The target was a C2H2-type domain-containing protein from Caballeronia, possibly a single domain of it.

Target sequence: MDTVLSDQFECFHCRKTFGGGVYEIVHERCRLHFEERVPYVESLNLRGLECYCSRACLESRVDRVMAREKIPVTHPGPDRIANCSICRTPVDRTEVHHAYLATLSEPLDDVTWDTLQTEYLAVLCKTCGR

Starting nanobody, numbered sequentially along the chain: QVQLQESGGGLVQAGGSLRLSCAGSGRTFSKYLLAWFRQAPGKEREFVSSITAGDGATVYRDSVKGRFTIARDNAANAVYLQMNSLKPEDTAVYYCAAISEETLQAYWGQGTQVTVSS

Predicted complex (target, then binder):
């Protein structure tokens, strides 16, 4: 296996080039599935907003990125039902909805990635996520 | 680029057996809950079986319990589904999945067709 984990990203905060683990702020159109004891998230569309070399760099940028997106950061919990970060109506996560997430991913090879951590910054109902 | 690769599907007579395999190319299976799902034409994808990462606990859909056996082989980076006493209603595309129990991220194969004739 070639070790092609070279510095191929530029951190949006500190502007250093980096490789390996990537912190990101992403927007995702998704829904949660419950299949008999095997819950999982179905991603319908994913848009990477910014990437960073460290958690600290991501944390330095969250408020600016979310203000640019015009989305309040509400840190919704893990429950099936969460309030929309904008209109506060209940969102059933098993229906199509939108989420903003902070993630950590690492490359397993030059095309394969593993998401190690996710943190919800906001959840939006279908109407507010348009 | 296919990250999970199913194999072993095919055409079989009712009452027959097949063994499906799924290789975790580029992905270390030992960290994940491994599962098989299936989808028949015109139907929603449905759960078939799973095996946990930690204690290897298994779960089966009621309609396959006693006929299907899931097994993981972490050294081979693979998961298997032994399907015995196959019925025409088992006809479907079978998908393997690796699911993070921490993030709920699911990684899917492309599927393998199983067709059971009467």
């Amino acid at each position: 296996m070639d070790t092609v984990l070279s510095d191929q990203f530029e951190c949006f905060h500190c502007r250093k080039t980096f490789g390996g683990g990537v912190y990101e702020i992403v927007h995702e159109r998704c829904r949660l599935h419950f299949e008999e004891r095997v819950p999982y998230v179905e991603s319908l569309n994913l848009r990477g907003l910014e990437c960073y070399c460290s958690r600290a760099c991501l944390e330095s940028r969250v408020d600016r990125v979310m203000a640019r997106e015009k989305i309040p950061v509400t840190h919704p919990g893990p429950d099936r039902i969460a309030n929309c970060s904008i209109c506060r109506t209940p969102v059933d996560r098993t229906e199509v909805h939108h989420a903003y997430l902070a993630t950590l991913s690492e490359p397993l090879d030059d095309v394969t990635w593993d998401t190690l951590q996710t943190e919800y910054l906001a959840v939006l109902c279908k109407t507010c996520g348009r | 680029q296919v990250q999970l690769q199913e194999s072993g599907g095919g055409l079989v007579q009712a009452g027959g057996s097949l063994r499906l395999s799924c290789a975790g190319s580029g992905r270390t299976f030992s960290k994940y809950l491994l599962a098989w799902f299936r989808q028949a034409p015109g139907k929603e994808r449905e759960f078939v079986s799973s095996i946990t990462a930690g204690d290897g606990a298994t779960v089966y859909r009621d309609s396959v319990k006693g006929r299907f056996t899931i097994a993981r082989d972490n050294a081979a980076n693979a998961v298997y589904l032994q399907m015995n006493s196959l019925k025409p209603e088992d006809t479907a595309v079978y998908y393997c999945a690796a699911i993070s129990e921490e993030t709920l991220q699911a990684y899917w194969g492309q599927g393998t067709q199983v067709t059971v004739s009467s």

All structures and outcomes below were predicted computationally, and none was tested in the laboratory.

## Mutant 1

With I99V, T103L and A106Y in the nanobody's CDR3, computed binding fell sharply. In the starting design, I99 and A106 packed against target Y40, and T103 against target Q117 and T118. The mutant could not be placed reliably, so no single cause emerged. The starting sequence remained the working design.

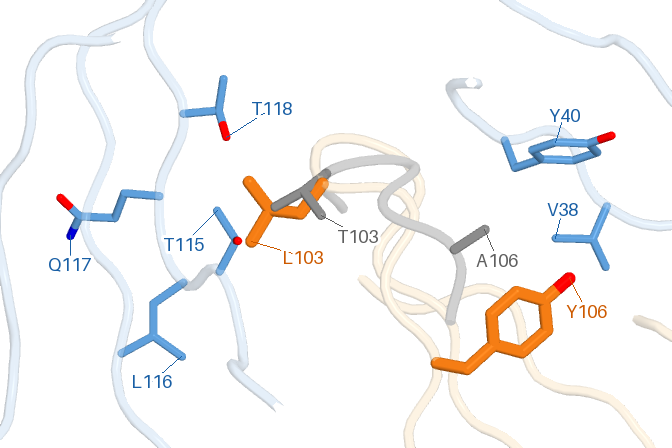
T103L and A106Y near target Y40, Q117 and T118, with old side chains gray, new ones orange and target residues blue. Here and below, any dashes link polar atoms that lie close in one sampled model; the text counts only contacts that most of the models share.

## Mutant 2

Y32L in CDR1 and Q105D in CDR3 sent computed binding far down. Y32 had hydrogen-bonded to target D114, which a leucine side chain cannot do, while Q105 had grazed target T115. Adding a negative charge near this acidic stretch may have been unfavorable, but no dependable pose showed it.

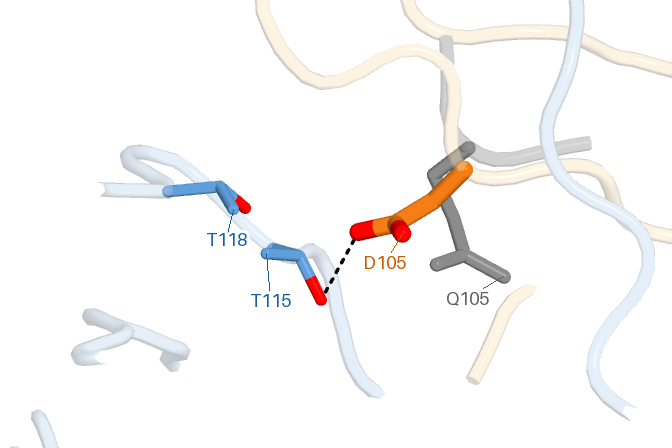
Q105D with target T115 and T118.

## Mutant 3

Computed binding went down with G26N in CDR1 and Y107K in CDR3. N26 gained packing against target L108. However, Y107 had hydrogen-bonded to target D114 and the T115 backbone, whereas lysine only brushed target W113, despite a charge suited to aspartate. Nanobody R27 also lost its contacts with target L108, W113 and D114.

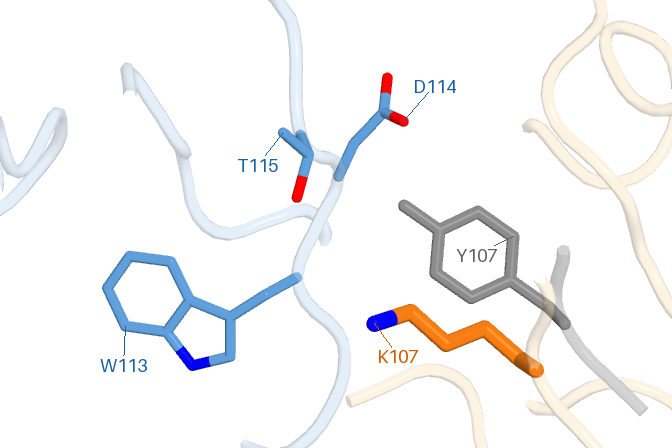
Y107K with target W113, D114 and T115.

## Mutant 4

The CDR3 pair I99M and Y107L lowered computed binding. Methionine kept the packing on target Y40 and added V38, but leucine could form neither of the tyrosine's hydrogen bonds. Nanobody Q105 gained bonds to the backbone of target W113 and T115, while R27 lost its own to W113. These gains apparently did not cover the losses.

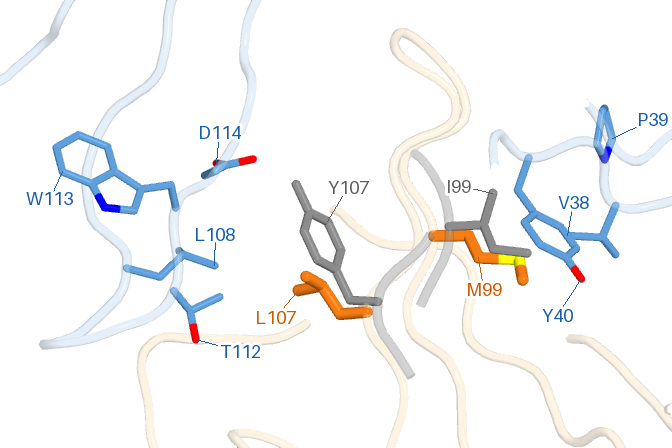
I99M and Y107L with target V38, Y40, L108, T112 and D114.

## Mutant 5

S50L in CDR2, combined with Y107Q, produced a large drop in computed binding. The small serine had lain at the edge of target V38, where leucine may not fit, and glutamine removed the ring that presented a hydroxyl to target D114. The pose was too uncertain to test either explanation.

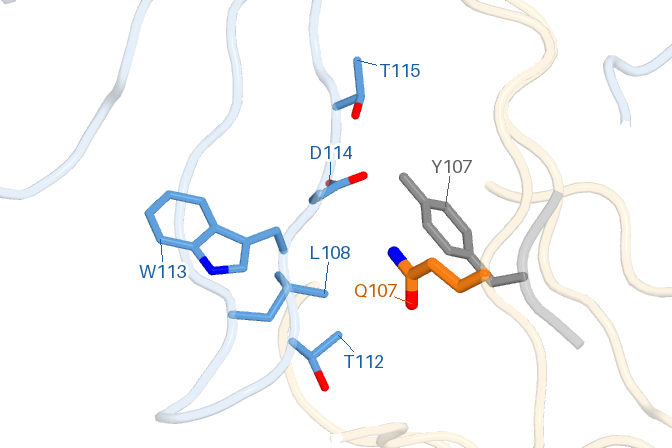
Y107Q with target W113, D114 and T115.

## Mutant 6

When CDR1 received K31H and Y32H, computed binding declined. K31 had formed a salt bridge and Y32 a hydrogen bond with target D114, but neither shorter, mostly neutral histidine held a lasting contact. Nanobody R27 lost its salt bridge to D114 as well. New contacts from nanobody T103 and Q105 seemingly did not compensate.

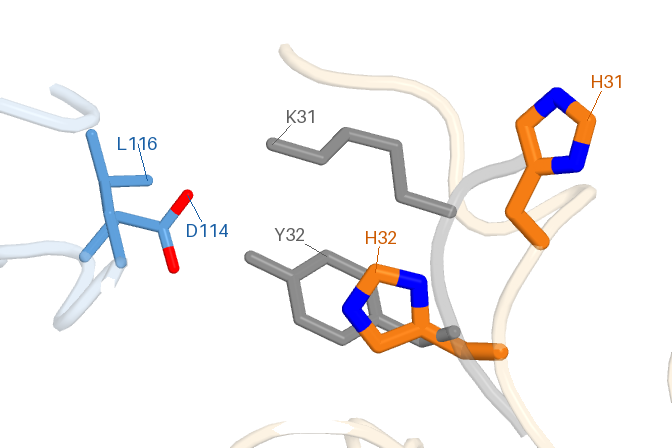
K31H and Y32H with target D114 and L116.

## Mutant 7

Computed binding dropped steeply with S50N and I99L. The original residues lay beside target V38 and against target Y40, respectively. Leucine is as hydrophobic as isoleucine but branches differently, and asparagine is larger than serine, so shape may have mattered. No credible complex was obtained to confirm this.

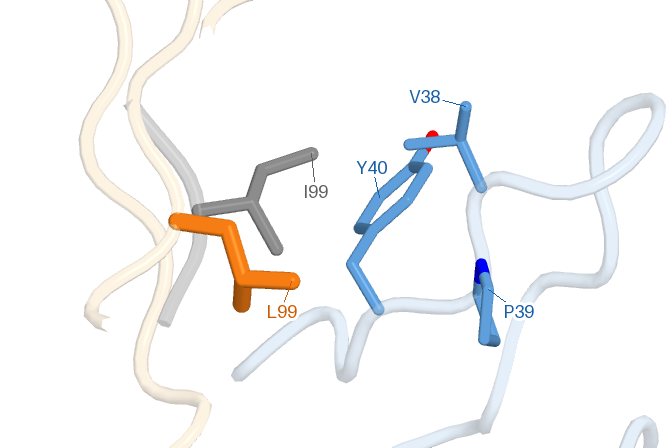
I99L, laid onto the earlier design's pose, with target V38, P39 and Y40.

## Mutant 8

T103N, A106I and Y107G together drove computed binding far down and left the pose undetermined. They altered the CDR3 residue packed on target Q117 and T118, added bulk against target Y40, and removed the side chain bonded to target D114. Their separate effects could not be resolved.

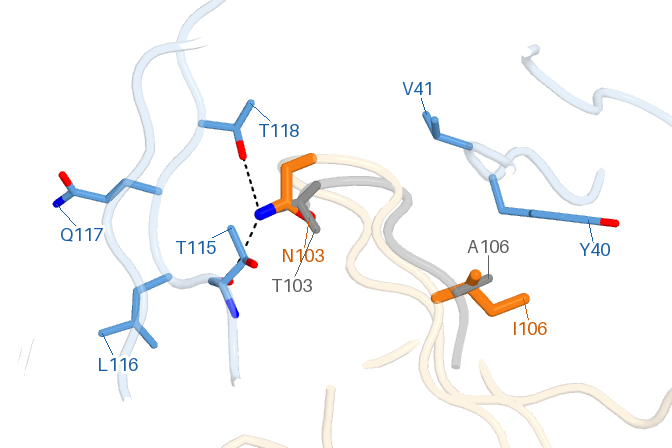
T103N and A106I with target Y40, Q117 and T118.

## Mutant 9

With G26R in CDR1 and S100N in CDR3, computed binding went up. Glycine had only skimmed the target loop at L108 and D109, whereas the long, positive arginine packed against D109 and formed a salt bridge. N100 made slight contact with target T115, where serine had made none consistently. The salt bridge was the likelier contributor, though it was not tested alone. This mutant became the working design.

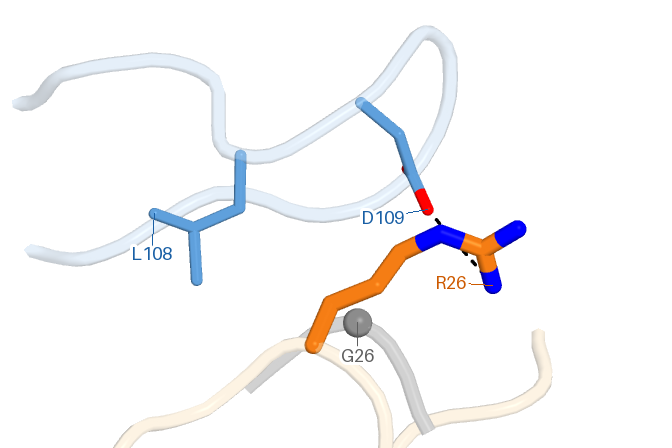
G26R with target L108 and D109.

## Mutant 10

Adding A106L and Y107K reduced computed binding. Leucine still packed on target Y40, but lysine traded the tyrosine's bonds to target D114 and T115 for one to the W113 backbone. The nanobody shifted on the target, and its R26 lost the salt bridge to target D109. Neither mutation was kept.

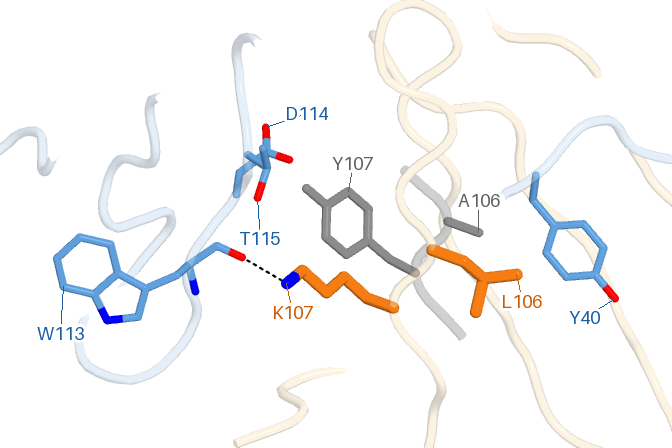
A106L and Y107K with target Y40, W113, D114 and T115.

## Mutant 11

A large fall in computed binding followed I99W and Q105S. Tryptophan is much bulkier than the isoleucine that rested on target Y40, and serine shortened the side chain beside target T115. Crowding at Y40 was plausible, but the model settled on no trustworthy pose.

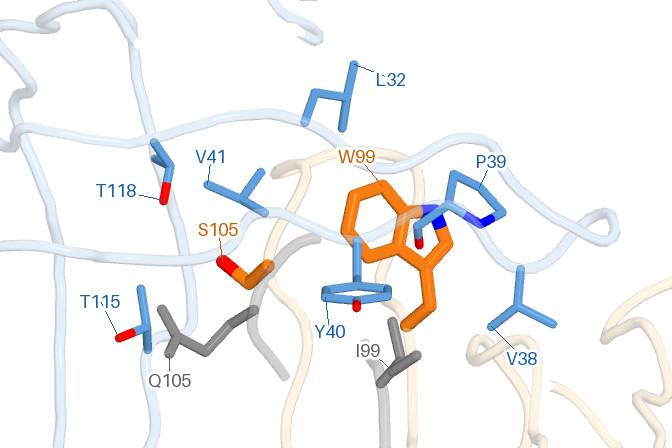
I99W and Q105S with target V38, Y40 and T115.

## Mutant 12

R27L in CDR1 and Y107H raised computed binding. Leucine kept the hydrophobic packing on target L108 but gave up arginine's bonds to target W113 and D114. Histidine, another polar ring, preserved the hydrogen bond to D114, though not that to the T115 backbone.

Nanobody T103 now bonded to that backbone, and framework Q3 packed on target L108 and hydrogen-bonded to D109. The salt bridges from nanobody R26 and K31 disappeared, suggesting that charge pairing was dispensable in this arrangement. Both mutations entered the working design.

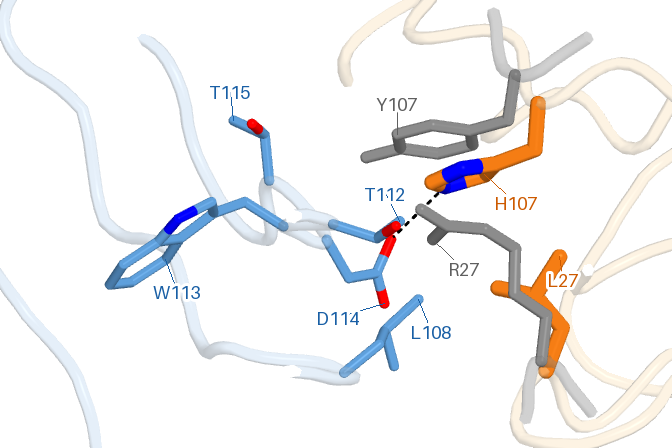
R27L and Y107H with target L108, W113, D114 and T115.

## Mutant 13

Computed binding decreased with Q105N and A106G. In the working design, Q105 hydrogen-bonded to the backbone of target W113 and T115. Asparagine, one carbon shorter, merely packed on T115. Glycine removed the methyl group that touched target Y40, so both shortened residues appeared to lack the necessary reach.

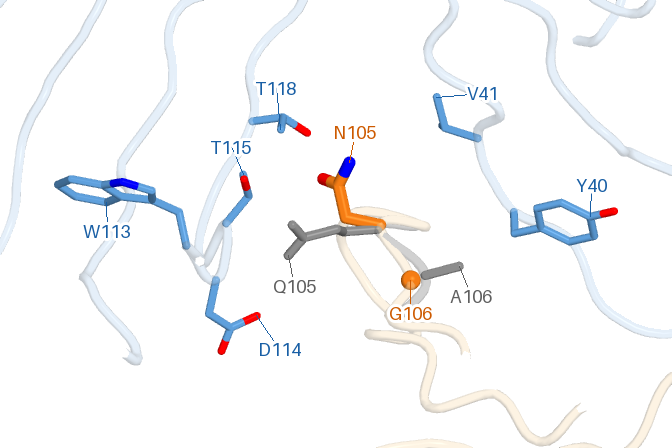
Q105N and A106G with target Y40, W113 and T115.

## Mutant 14

Y32N with T103K took computed binding down markedly, and no reliable pose remained. Y32 had bonded to target D114. T103 had packed along the target strand from T115 to T118 and bonded to its backbone, a close fit that a long, charged lysine might not reproduce.

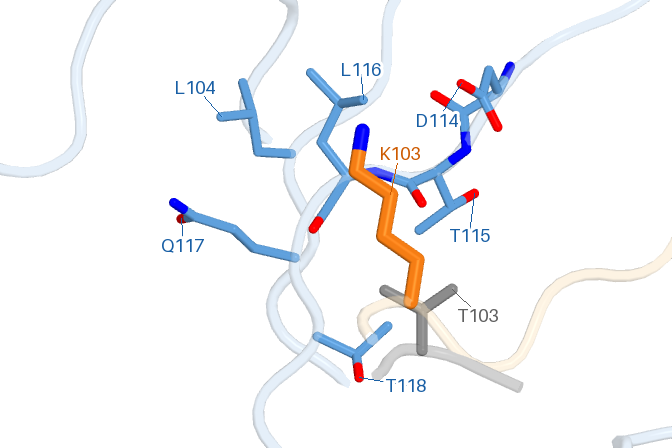
T103K, laid onto the earlier design's pose, with target T115, L116, Q117 and T118.

## Mutant 15

With I99T and L104V in CDR3, computed binding went down. Like leucine, V104 packed on target P39, Y40 and V41 and kept a backbone-to-backbone hydrogen bond with V41. The smaller, polar T99 touched target V38 instead of Y40. Losing hydrophobic contact with that ring was the more evident explanation.

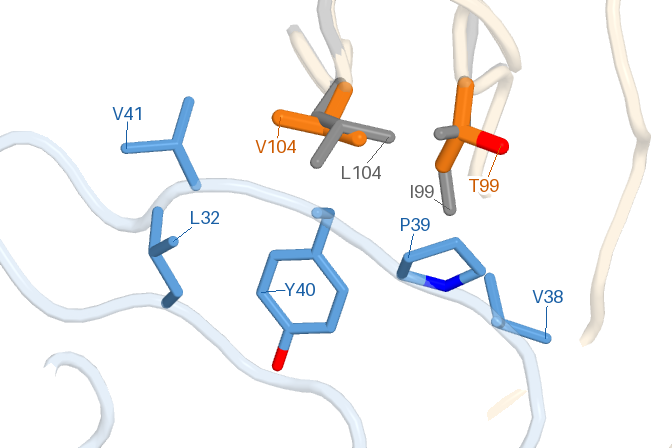
I99T and L104V with target V38, P39, Y40 and V41.

## Mutant 16

S50G and L104K left computed binding essentially unchanged. Glycine lost serine's marginal contact with target V38. Lysine no longer packed on target V41 but kept the backbone bond to it and still lay against P39 and Y40, presumably through its hydrocarbon stem. Position 104 thus appeared to tolerate a charge, although the working design was not updated.

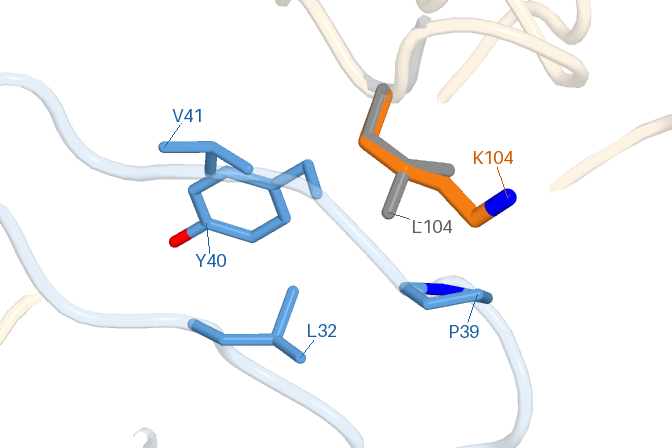
L104K with target P39, Y40 and V41.

## Mutant 17

I99Y and N100W cut computed binding severely. Large aromatic rings replaced the isoleucine on target Y40 and the asparagine at the edge of target T115. They may have overfilled the interface, but without a well-defined pose this remained conjecture.

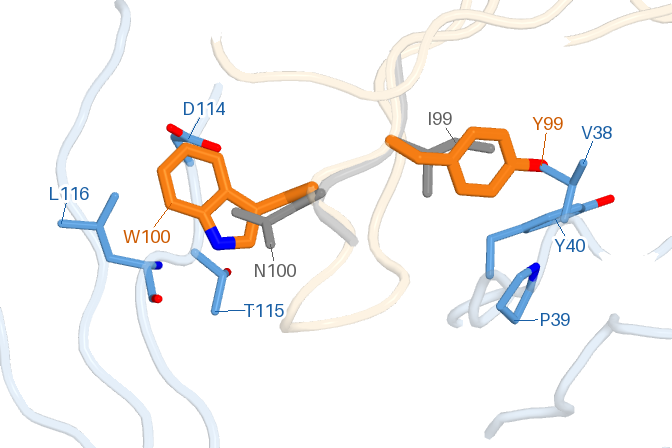
I99Y and N100W, laid onto the earlier design's pose, with target Y40, D114 and T115.

## Mutant 18

Computed binding rose with Y32N and L33N in CDR1 and L104R in CDR3. Arginine retained the packing on target P39 and Y40 and the backbone bond to V41, and reached further to pack on target L32 and hydrogen-bond to the P78 backbone. N33 packed on target V38, which leucine had only grazed, and nanobody S50 and I99 also closed onto it.

N32 lost the bond to target D114. Its tolerance here pointed to T103K as the likelier problem in mutant 14. The three mutations were kept together, with their individual contributions unknown.

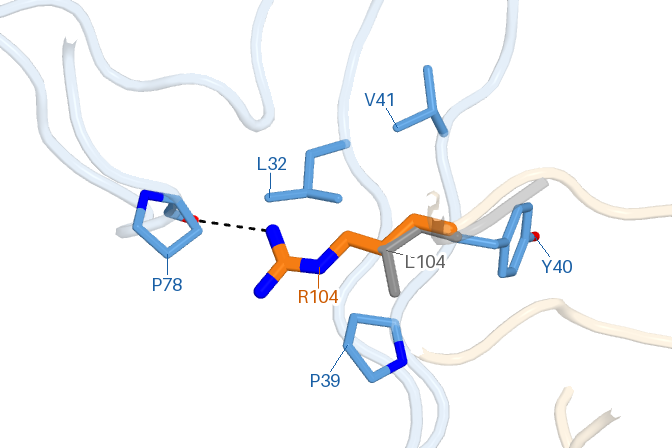
L104R with target L32, P39, Y40, V41 and P78.

## Final design

Mutant 18 was the best overall, carrying G26R, R27L, Y32N, L33N, S100N, L104R and Y107H. Its computed binding was far above that of the starting nanobody, and its interface was predicted with confidence.

Final sequence: QVQLQESGGGLVQAGGSLRLSCAGSRLTFSKNNLAWFRQAPGKEREFVSSITAGDGATVYRDSVKGRFTIARDNAANAVYLQMNSLKPEDTAVYYCAAINEETRQAHWGQGTQVTVSS

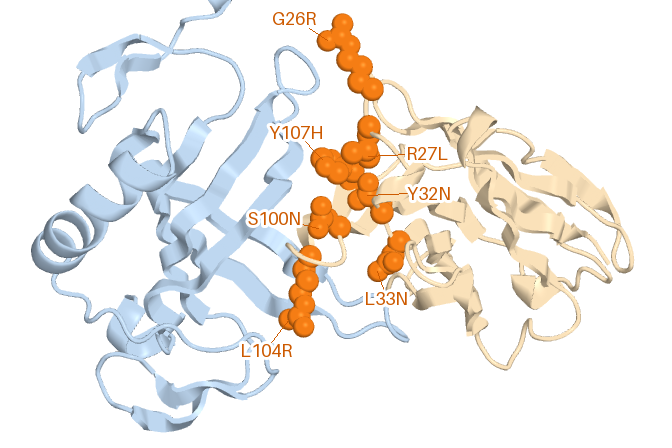
The whole final complex, with the target pale blue, the nanobody pale orange and side chains differing from the start as orange spheres.

## What the predictions favored

The predictions favored enclosing target V38 and Y40 with mostly nonpolar side chains: nanobody I99 and A106 and framework F37, F47 and W108, with N33 and S50 beside V38. Position 104 bonded through its backbone to target V41 and accepted varied side chains, with arginine also reaching target L32 and P78.

Along target W113 to T118, the preference was for polar side chains of suitable reach: threonine at nanobody 103 and glutamine at 105 for the target backbone, and histidine or tyrosine at 107 for D114. Target L108 and D109 were met by nanobody Q3, R26 and L27. The final design needed no salt bridge, despite this acidic surface.

Computed binding fell in every mutant that replaced I99, T103, Q105 or A106, enlarged S50, or put a nonaromatic residue at 107. The predictions therefore argued against those changes, with the caveat that each was made alongside another mutation.